# Nanobody mutations at the surface of a Saccharibacteria zinc protease

The target was an ATP-dependent zinc protease from a Candidatus Saccharibacteria bacterium, possibly a single domain of the full protein.

Target sequence: MTQYQIIIGRNEELEFVDVAKNIPAKIDTGAYRSSVHCQSIDVVKKNGKDVLVVTLFGHPCAPETQEVTFKKFERVSVTNSFGKKERRYAVMMRVKLGSKIFTTPFTLADRSNTLMPVLIGRTFLQGRFMVDVAKSHLGQKRLDLRTRFGNRLGVKEEDYEK

Starting nanobody (VHH) sequence: QVQLVESGGGLVQSGDSLRLSCTASGRGVSITNAGWYRQAPGKRRELVADISSDGSTNYADSVKGRFTISRDNTKDTVYLQMNSLKPEDTAVYYCNAGILGSPMSYWGKGTQVTVSS

Backbone model:
């Protein structure tokens, strides 16, 4: 049985190993799976097998993109907050938070209408973290981006639409 | 973190040559397999040439004998020498490379090659 070792806030900055640093994430104990914003997902044949070509990020709060190919992926059903099921691709990604690196599944989603490009769910949190909802751990650059994006849309953290 | 940067594209005339370079940057990067792909407007991205970590190469039929892929592991760079260019070679050229220890392969932003008749 793994004991919790780290208390994290309701918002954190993550490193996606070899991909990007300081990516802001909403920590969401109400979500089962984690998700990451993608501008595009294409299924392409390579050597007779399907692979995903994915443009990661490109969200107002994480504007730099990274195009990558995943050889391994799955289709999963997720239920949104309105109870409607949808199909998403899910991939394994290596994520660093604090001093530790975790290999964990992420669904690939369009998060352009939400304040945060990454949502962290229970598949990441379970057995690893406790969440202090009074804390928010965004660096100034990401906080500035979120503030400007939120102001442009007329949306504040307390006004999150779900 | 890992970035692939293409260079060497441009506008040239039919029959000309170009040399594309793709350099991997990041701490301690080690390119495994790498390849050049191209995408013309309205078309799917297609393989042009690839080179394995052991040096084995593979070419699309449309470029055999005209294009040569090579690599310089000391500079983490992959090259595409393109000779006898034709208008149908016009495309954005993308580098794709795997990095040792990473489960993904990475794409560059692409470099435009335009061949006028």
């Amino acid at each position: 049985m793994t004991q919790y070792q780290i208390i994290i806030g309701r918002n954190e900055e993550l490193e996606f190993v070899d991909v990007a640093k300081n990516i802001p994430a909403k920590i969401d104990t109400g979500a089962y799976r984690s998700s990451v914003h993608c501008q595009s997902i294409d299924v392409v044949k390579k050597n007779g097998k399907d692979v995903l070509v994915v443009t990661l990020f490109g969200h107002p709060c994480a504007p730099e993109t990274q195009e990558v190919t995943f050889k391994k992926f799955e289709r999963v059903s997720v239920t949104n907050s309105f109870g409607k099921k949808e199909r998403r691709y899910a991939v394994m990604m290596r994520v660093k938070l604090g001093s530790k690196i975790f290999t964990t599944p992420f669904t690939l989603a369009d998060r352009s209408n939400t304040l945060m490009p990454v949502l962290i769910g229970r598949t990441f949190l379970q057995g690893r973290f406790m969440v202090d909802v009074a804390k928010s751990h965004l660096g100034q650059k990401r906080l500035d981006l979120r503030t400007r994006f939120g102001n442009r849309l007329g949306v504040k953290e307390e006004d999150y639409e779900k | 973190q890992v970035q692939l940067v293409e260079s060497g594209g441009g506008l040239v005339q039919s029959g000309d040559s170009l040399r594309l370079s793709c350099t991997a940057s990041g701490r301690g990067v080690s390119i495994t397999n790498a390849g050049w792909y191209r995408q013309a407007p309205g078309k799917r991205r297609e393989l042009v040439a690839d080179i394995s970590s052991d040096g084995s190469t593979n070419y699309a039929d449309s470029v055999k004998g005209r294009f040569t892929i090579s690599r310089d592991n000391t500079k983490d760079t992959v090259y595409l020498q393109m000779n006898s260019l034709k208008p149908e070679d016009t495309a954005v050229y993308y580098c794709n490379a795997g990095i040792l220890g990473s489960p993904m392969s990475y794409w560059g932003k692409g470099t435009q090659v335009t061949v006028s008749s």

The site comprised target strand residues 66–70, with V43, V44, K46 and V53 in other strands and residues 18–20, E64, T65 and K71 in loops. Numbering is sequential along each chain and does not follow an antibody scheme. All structures and binding effects described here were computed, not measured in the laboratory.

In the starting model, the nanobody's S105 (CDR3) and W107 (framework) formed backbone hydrogen bonds with target T69 and E67, respectively. Its M104 and Y106 lay against target V68, its N-terminus met target residues 18–20, and its R45 formed a salt bridge with target E67. Each mutant was compared with the parent sequence, meaning the best design up to that point.

## S105N

The CDR3 mutation S105N was strongly disfavored by the calculation. The serine had paired backbone to backbone with target T69, whereas the mutant yielded no reliable model of the complex. Asparagine can make the same backbone bond, so its larger amide side chain may have been the difficulty.

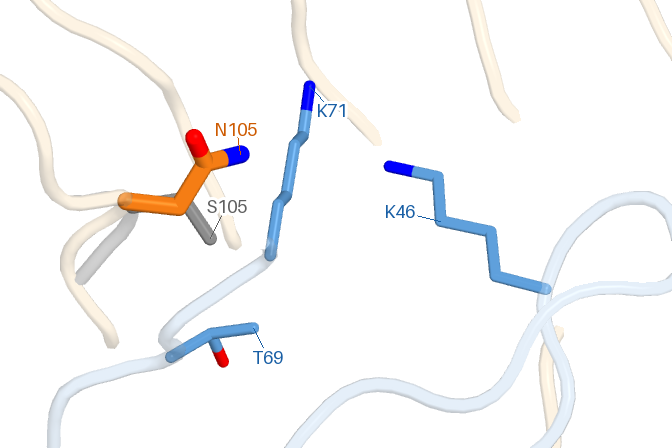
S105N near target K46, T69 and K71, with the old side chain in gray, the new one in orange and target residues in blue. Each close-up shows one of several predicted models, with close polar atoms joined by dashes; the description keeps to bonds found in a majority of the models.

## Y106L

Y106L, at the end of CDR3, was computed to be highly favorable. The tyrosine had rested against target D18, Q66 and V68, while leucine only grazed these residues, V19 and E67. A hydrogen bond with target Q66 passed from the nanobody's V2 backbone to that of W107. Lighter contact did not itself explain the gain, but a wholly nonpolar side chain may have suited the surface around the target valines. This mutant became the parent sequence.

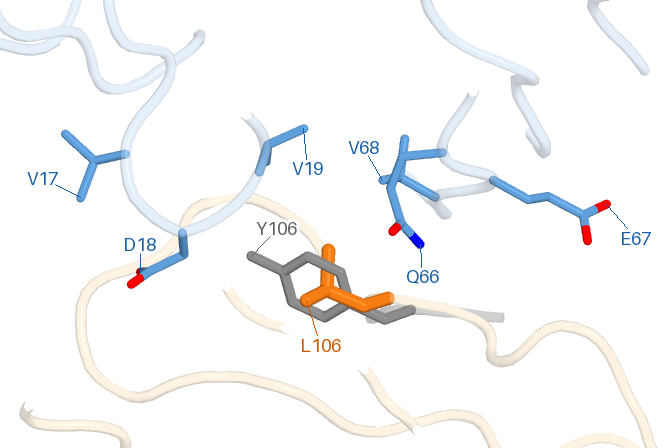
Y106L with target V17, D18, V19, Q66, E67 and V68.

## S105V

The calculation strongly disfavored S105V. Valine kept the backbone hydrogen bond with target T69, and the nanobody's L106 settled more closely against target V68. The contacts therefore did not account for the result, although loss of the serine hydroxyl was a possible cause.

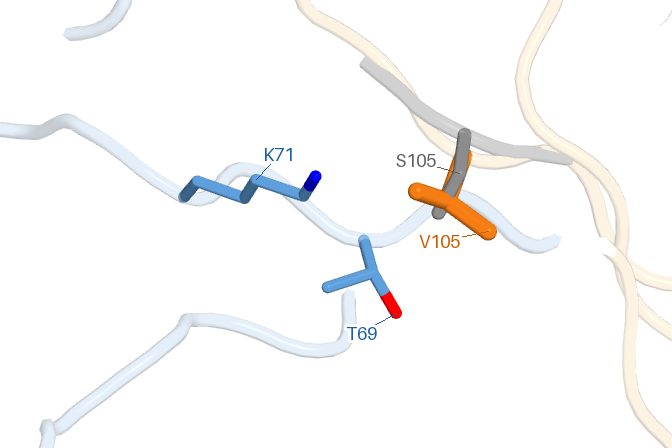
S105V beside target T69 and K71.

## I99T

I99T, earlier in CDR3, was computed to be very unfavorable. The isoleucine had made only marginal contact with target D18, yet the threonine mutant could not be placed on the target with confidence. The larger hydrophobic side chain may have supported the shape of the loop.

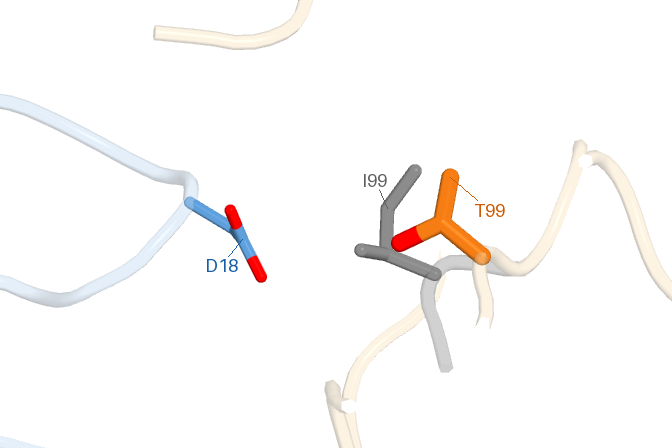
I99T near target D18.

## P103E

P103E left the computed outcome essentially unchanged, and the parent sequence was retained. This CDR3 proline had skimmed target F70, K71 and residues 92–94. Glutamate formed a backbone hydrogen bond with K71 and lay against K72, while the nanobody's L106 drew closer to target V68. These additions brought no clear benefit, even with an acidic side chain beside lysines.

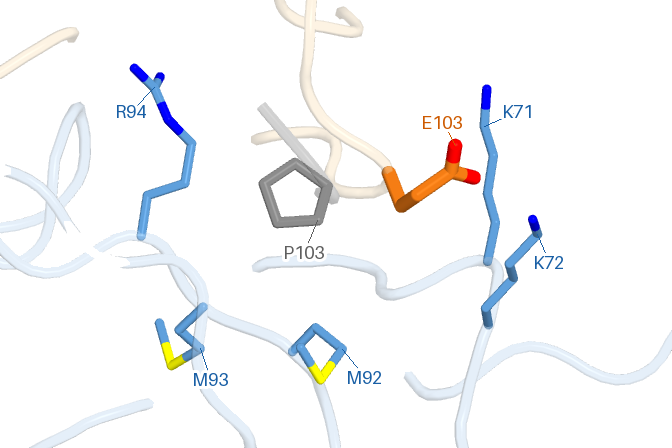
P103E with target K71, K72, M92, M93 and R94.

## L106D

L106D was heavily disfavored by the calculation. Leucine had lightly contacted target D18, V19 and residues 66–68, and aspartate gave no dependable binding geometry. A carboxylate was probably ill suited to a surface combining valines with the acidic D18 and E67.

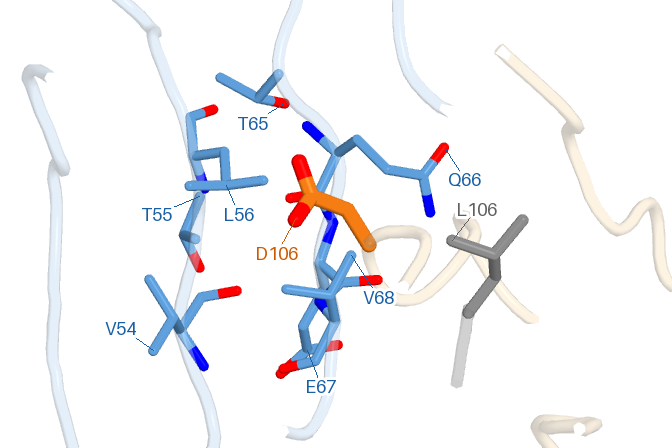
L106D laid onto the parent's pose, with target V54, T55, L56 and residues 65–68.

## P103A, S105K and L106F

Together, P103A, S105K and L106F were computed to be strongly unfavorable. In the parent sequence, P103 and L106 had touched the target lightly on either side of the backbone bond between S105 and target T69. The mutant had no trustworthy pose. A lysine near target K46 and K71 could have been repelled, but no mutation could be singled out.

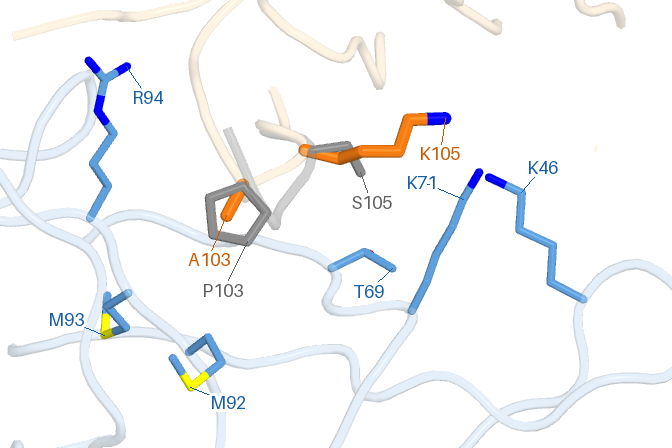
P103A and S105K from the triple mutant, laid onto the parent's pose near target K46, T69, K71 and residues 92–94.

## M104G

For M104G, the computed effect was large and unfavorable. This CDR3 methionine had covered a hydrophobic patch formed by target V19, V68 and F70, and no reliable complex was obtained with glycine. Removing the side chain presumably left the patch uncovered and made the loop more flexible.

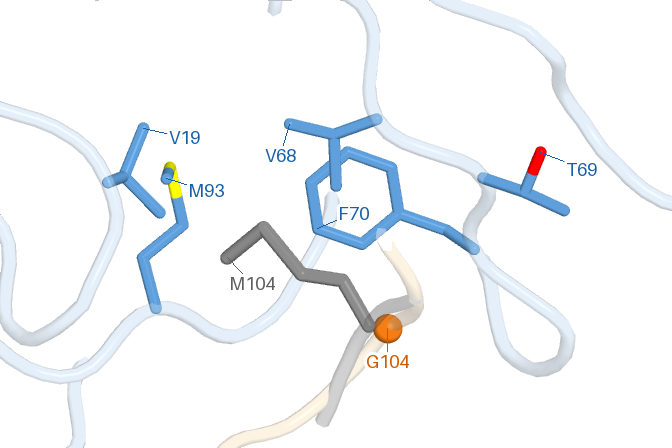
M104G with target V19, V68, T69, F70 and M93.

## S105P

The calculation disfavored S105P by a wide margin. The serine's backbone had been hydrogen-bonded to target T69, but the position of the mutant on the target was uncertain. Proline lacks a backbone NH and restricts the chain, either of which could have disrupted the pairing.

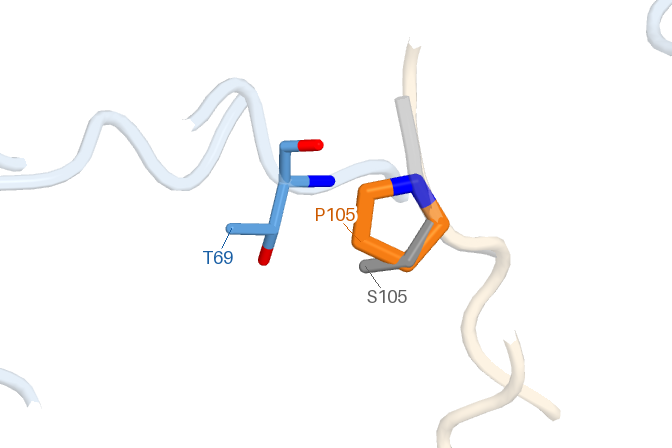
S105P laid onto the parent's pose beside target T69.

## N96L, I99A and S105G

The CDR3 combination of N96L, I99A and S105G was strongly disfavored by the calculation. N96 had lain at the fringe of target K46 and T69, I99 had brushed D18, and S105 had paired with T69. No credible pose remained. The result was consistent with the earlier sensitivity of positions 99 and 105, but the individual effects could not be separated.

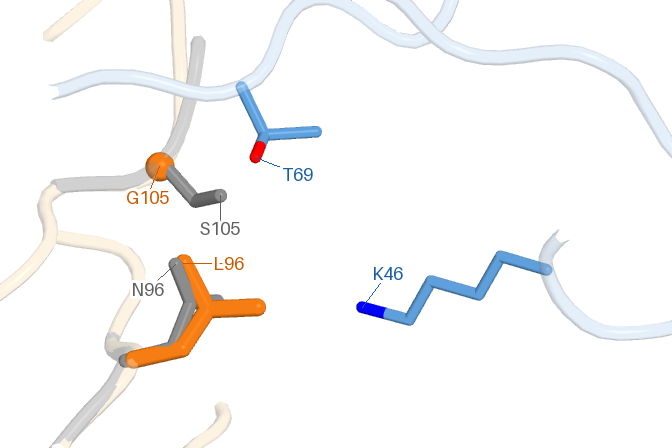
S105G and N96L from the triple mutant, laid onto the parent's pose near target K46 and T69.

## G101L

G101L was computed to be about neutral and was not carried forward. Glycine and leucine each made only glancing contact with target R94. This part of CDR3 apparently had room for a side chain but offered it little to engage.

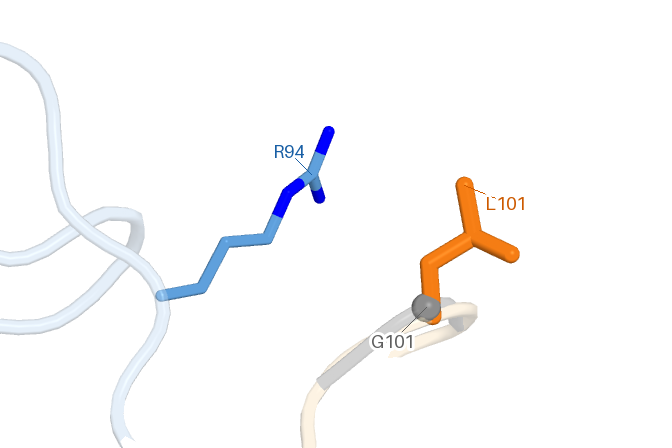
G101L near target R94.

## P103H

The calculation showed no clear preference between P103H and the parent sequence, which was kept. In place of proline's faint contacts, histidine made a backbone hydrogen bond with target K71 and leaned against K72. The nanobody's L106 fitted more closely to target V68, while its Y37 lost a hydrogen bond to target K46. The resemblance to P103E suggested that this position was tolerant.

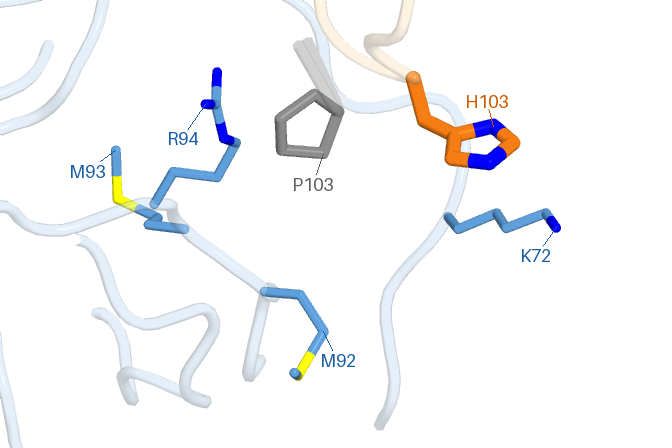
P103H with target K72, M92, M93 and R94.

## S105Y

S105Y was computed to be markedly unfavorable. Tyrosine preserved the backbone bond with target T69 and also lay along K71 and hydrogen-bonded to it. The nanobody's P103 gained contact with target M92, but its W107 lost the backbone hydrogen bond to target Q66. The bulky ring may have shifted the neighboring chain at a cost that outweighed the new contacts.

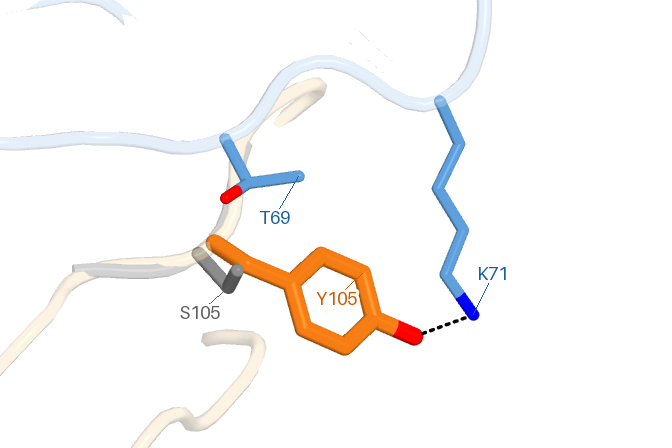
S105Y beside target T69 and K71.

## G101S, S102D and S105N

The mutant carrying G101S, S102D and S105N was sharply disfavored by the calculation. G101 and S102 had been in slight contact with target R94 and D18, respectively, and S105 had been bonded to T69. The complex could no longer be modelled reliably. S105N alone had done the same in the starting sequence, so little could be inferred about the other two mutations.

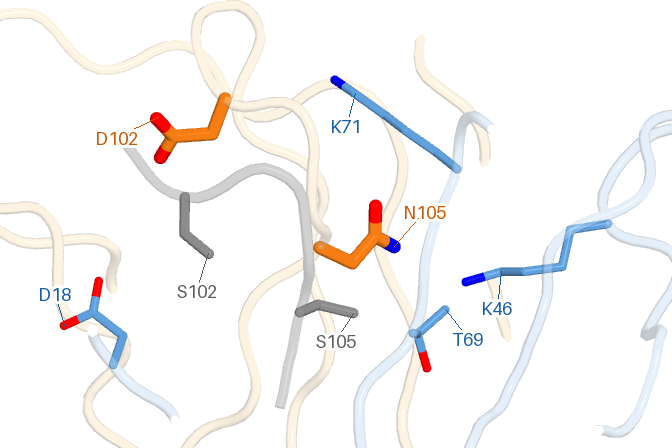
S105N and S102D from the triple mutant, with target D18, K46, T69 and K71.

## P103E, S105T and L106F

The calculation favored the combination of P103E, S105T and L106F, which became the parent sequence. E103 touched target T69, K71 and K72 only lightly, and T105 kept the backbone bond with T69. F106 sat firmly against target D18 and V68, which leucine had merely grazed. The hydrogen bond with target Q66 returned from the nanobody's W107 to V2.

Threonine retained a small hydroxyl-bearing side chain and phenylalanine offered a broader nonpolar face, either of which may have helped. P103E alone had been neutral, but the gain could not be assigned to any one mutation.

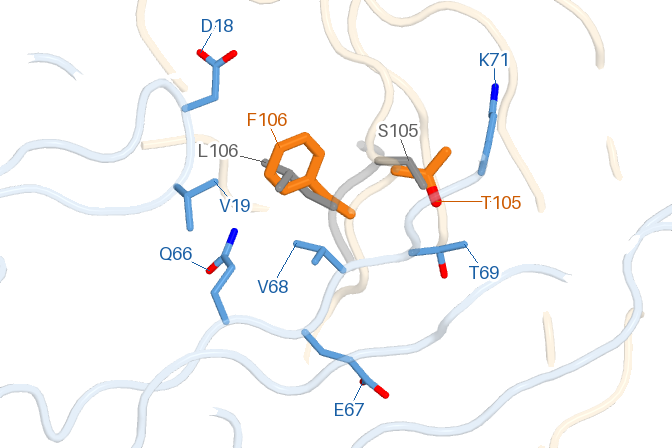
L106F and S105T from the triple mutant, with target D18, V19, residues 66–69 and K71.

## M104I

M104I was computed to be favorable and was adopted into the parent sequence. Methionine had reached target V19, V68 and F70, whereas isoleucine rested on V68 and F70. The smaller footprint did not explain the improvement. Isoleucine is less flexible and favors an extended backbone, which may have steadied this segment while keeping the patch largely covered.

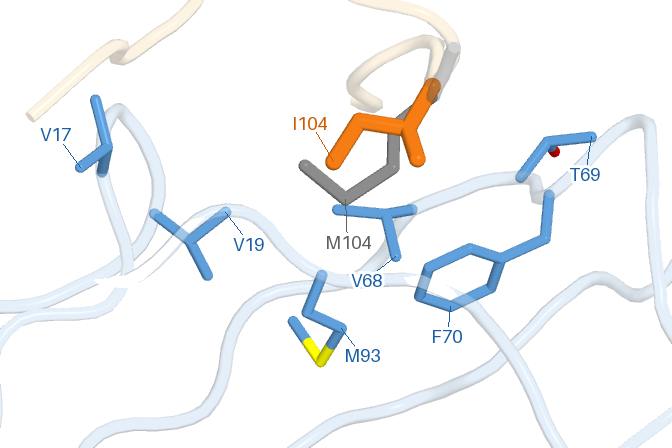
M104I with target V17, V19, V68, T69, F70 and M93.

## F106Y

Restoring tyrosine through F106Y was strongly disfavored by the calculation. The ring stayed against target D18 and V68 but lost close contact with V19, and the nanobody's Q1 lost its hydrogen bond to the V19 backbone. Because the side chains differ only by a hydroxyl, that polar group probably fitted poorly here, in agreement with Y106L.

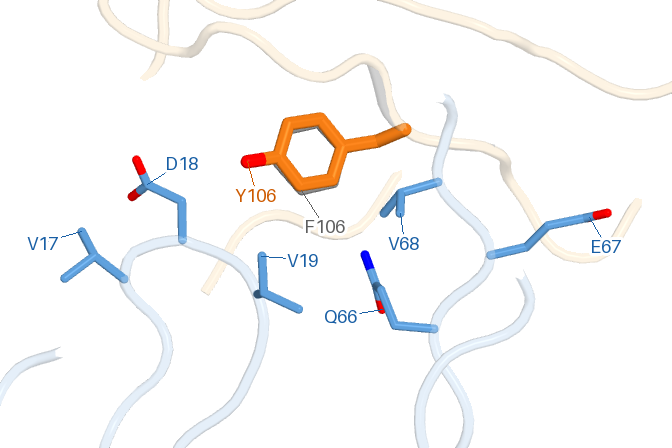
F106Y with target V17, D18, V19, Q66, E67 and V68.

## T105Q

T105Q was computed to be unfavorable. Glutamine maintained the backbone hydrogen bond with target T69 and added contact with T69 and K71. As with tyrosine at this position, a longer side chain touched more of the target without benefit, and the contacts did not reveal why.

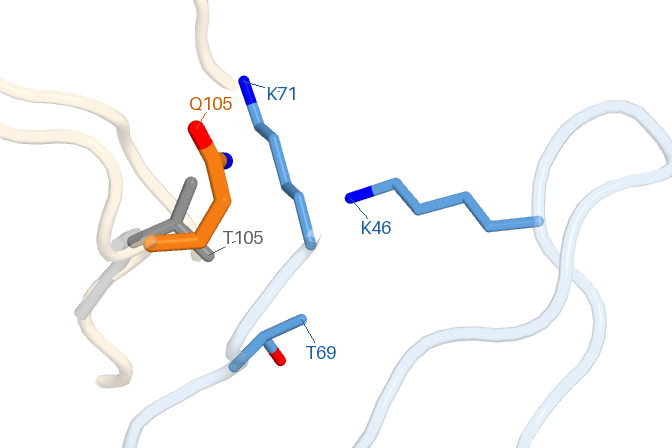
T105Q near target K46, T69 and K71.

## Final design

The best design was the parent sequence obtained with M104I. It differed from the start by P103E, M104I, S105T and Y106F, was strongly favored over it by the calculation, and had a confidently predicted interface.

Final sequence: QVQLVESGGGLVQSGDSLRLSCTASGRGVSITNAGWYRQAPGKRRELVADISSDGSTNYADSVKGRFTISRDNTKDTVYLQMNSLKPEDTAVYYCNAGILGSEITFWGKGTQVTVSS

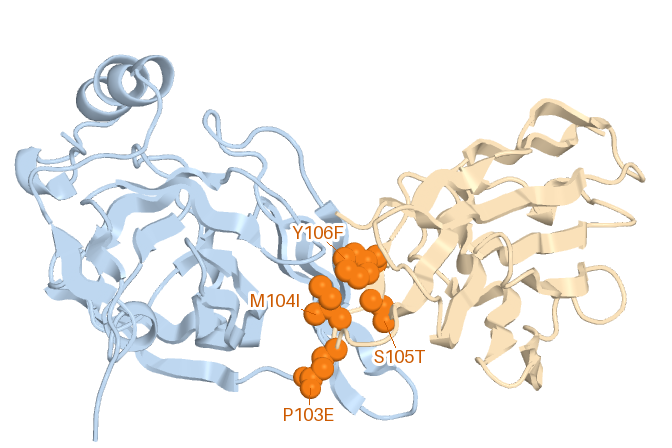
The final complex, with the target in pale blue, the nanobody in pale orange and side chains that differ from the start as orange spheres.

## What the predictions favor against this target

The predictions favored a binder that ran alongside the target's 66–70 strand, with backbone hydrogen bonds from nanobody positions 105 and 107 to target T69 and E67. The framework supplied much of the remaining interface. Q1 and V2 engaged target V19, D18 and Q66, R45 formed a salt bridge with E67, W107 lay against E67 and V68, and K109 hydrogen-bonded to T65. These residues were never mutated, so their importance was inferred from the models alone.

In CDR3, the calculation preferred nonpolar side chains at positions 104 and 106, over the surface formed by target V19, V68 and F70. Isoleucine was favored over methionine at 104, and glycine was strongly disfavored. Leucine and phenylalanine each outperformed tyrosine at 106, where aspartate was also very unfavorable.

Position 105 appeared to need a small hydroxyl-bearing residue, serine or threonine, although no contact of the hydroxyl itself explained this. Asparagine, valine, proline, tyrosine and glutamine were all disfavored there, even when the backbone bond survived. Isoleucine was best retained at 99 despite its slight contact with the target, while 101 and 103 tolerated the single substitutions tested. Overall, the predictions favored preserving the backbone pairing and its nonpolar flanks, and gave no reward for extra contacts with target K71 and K72.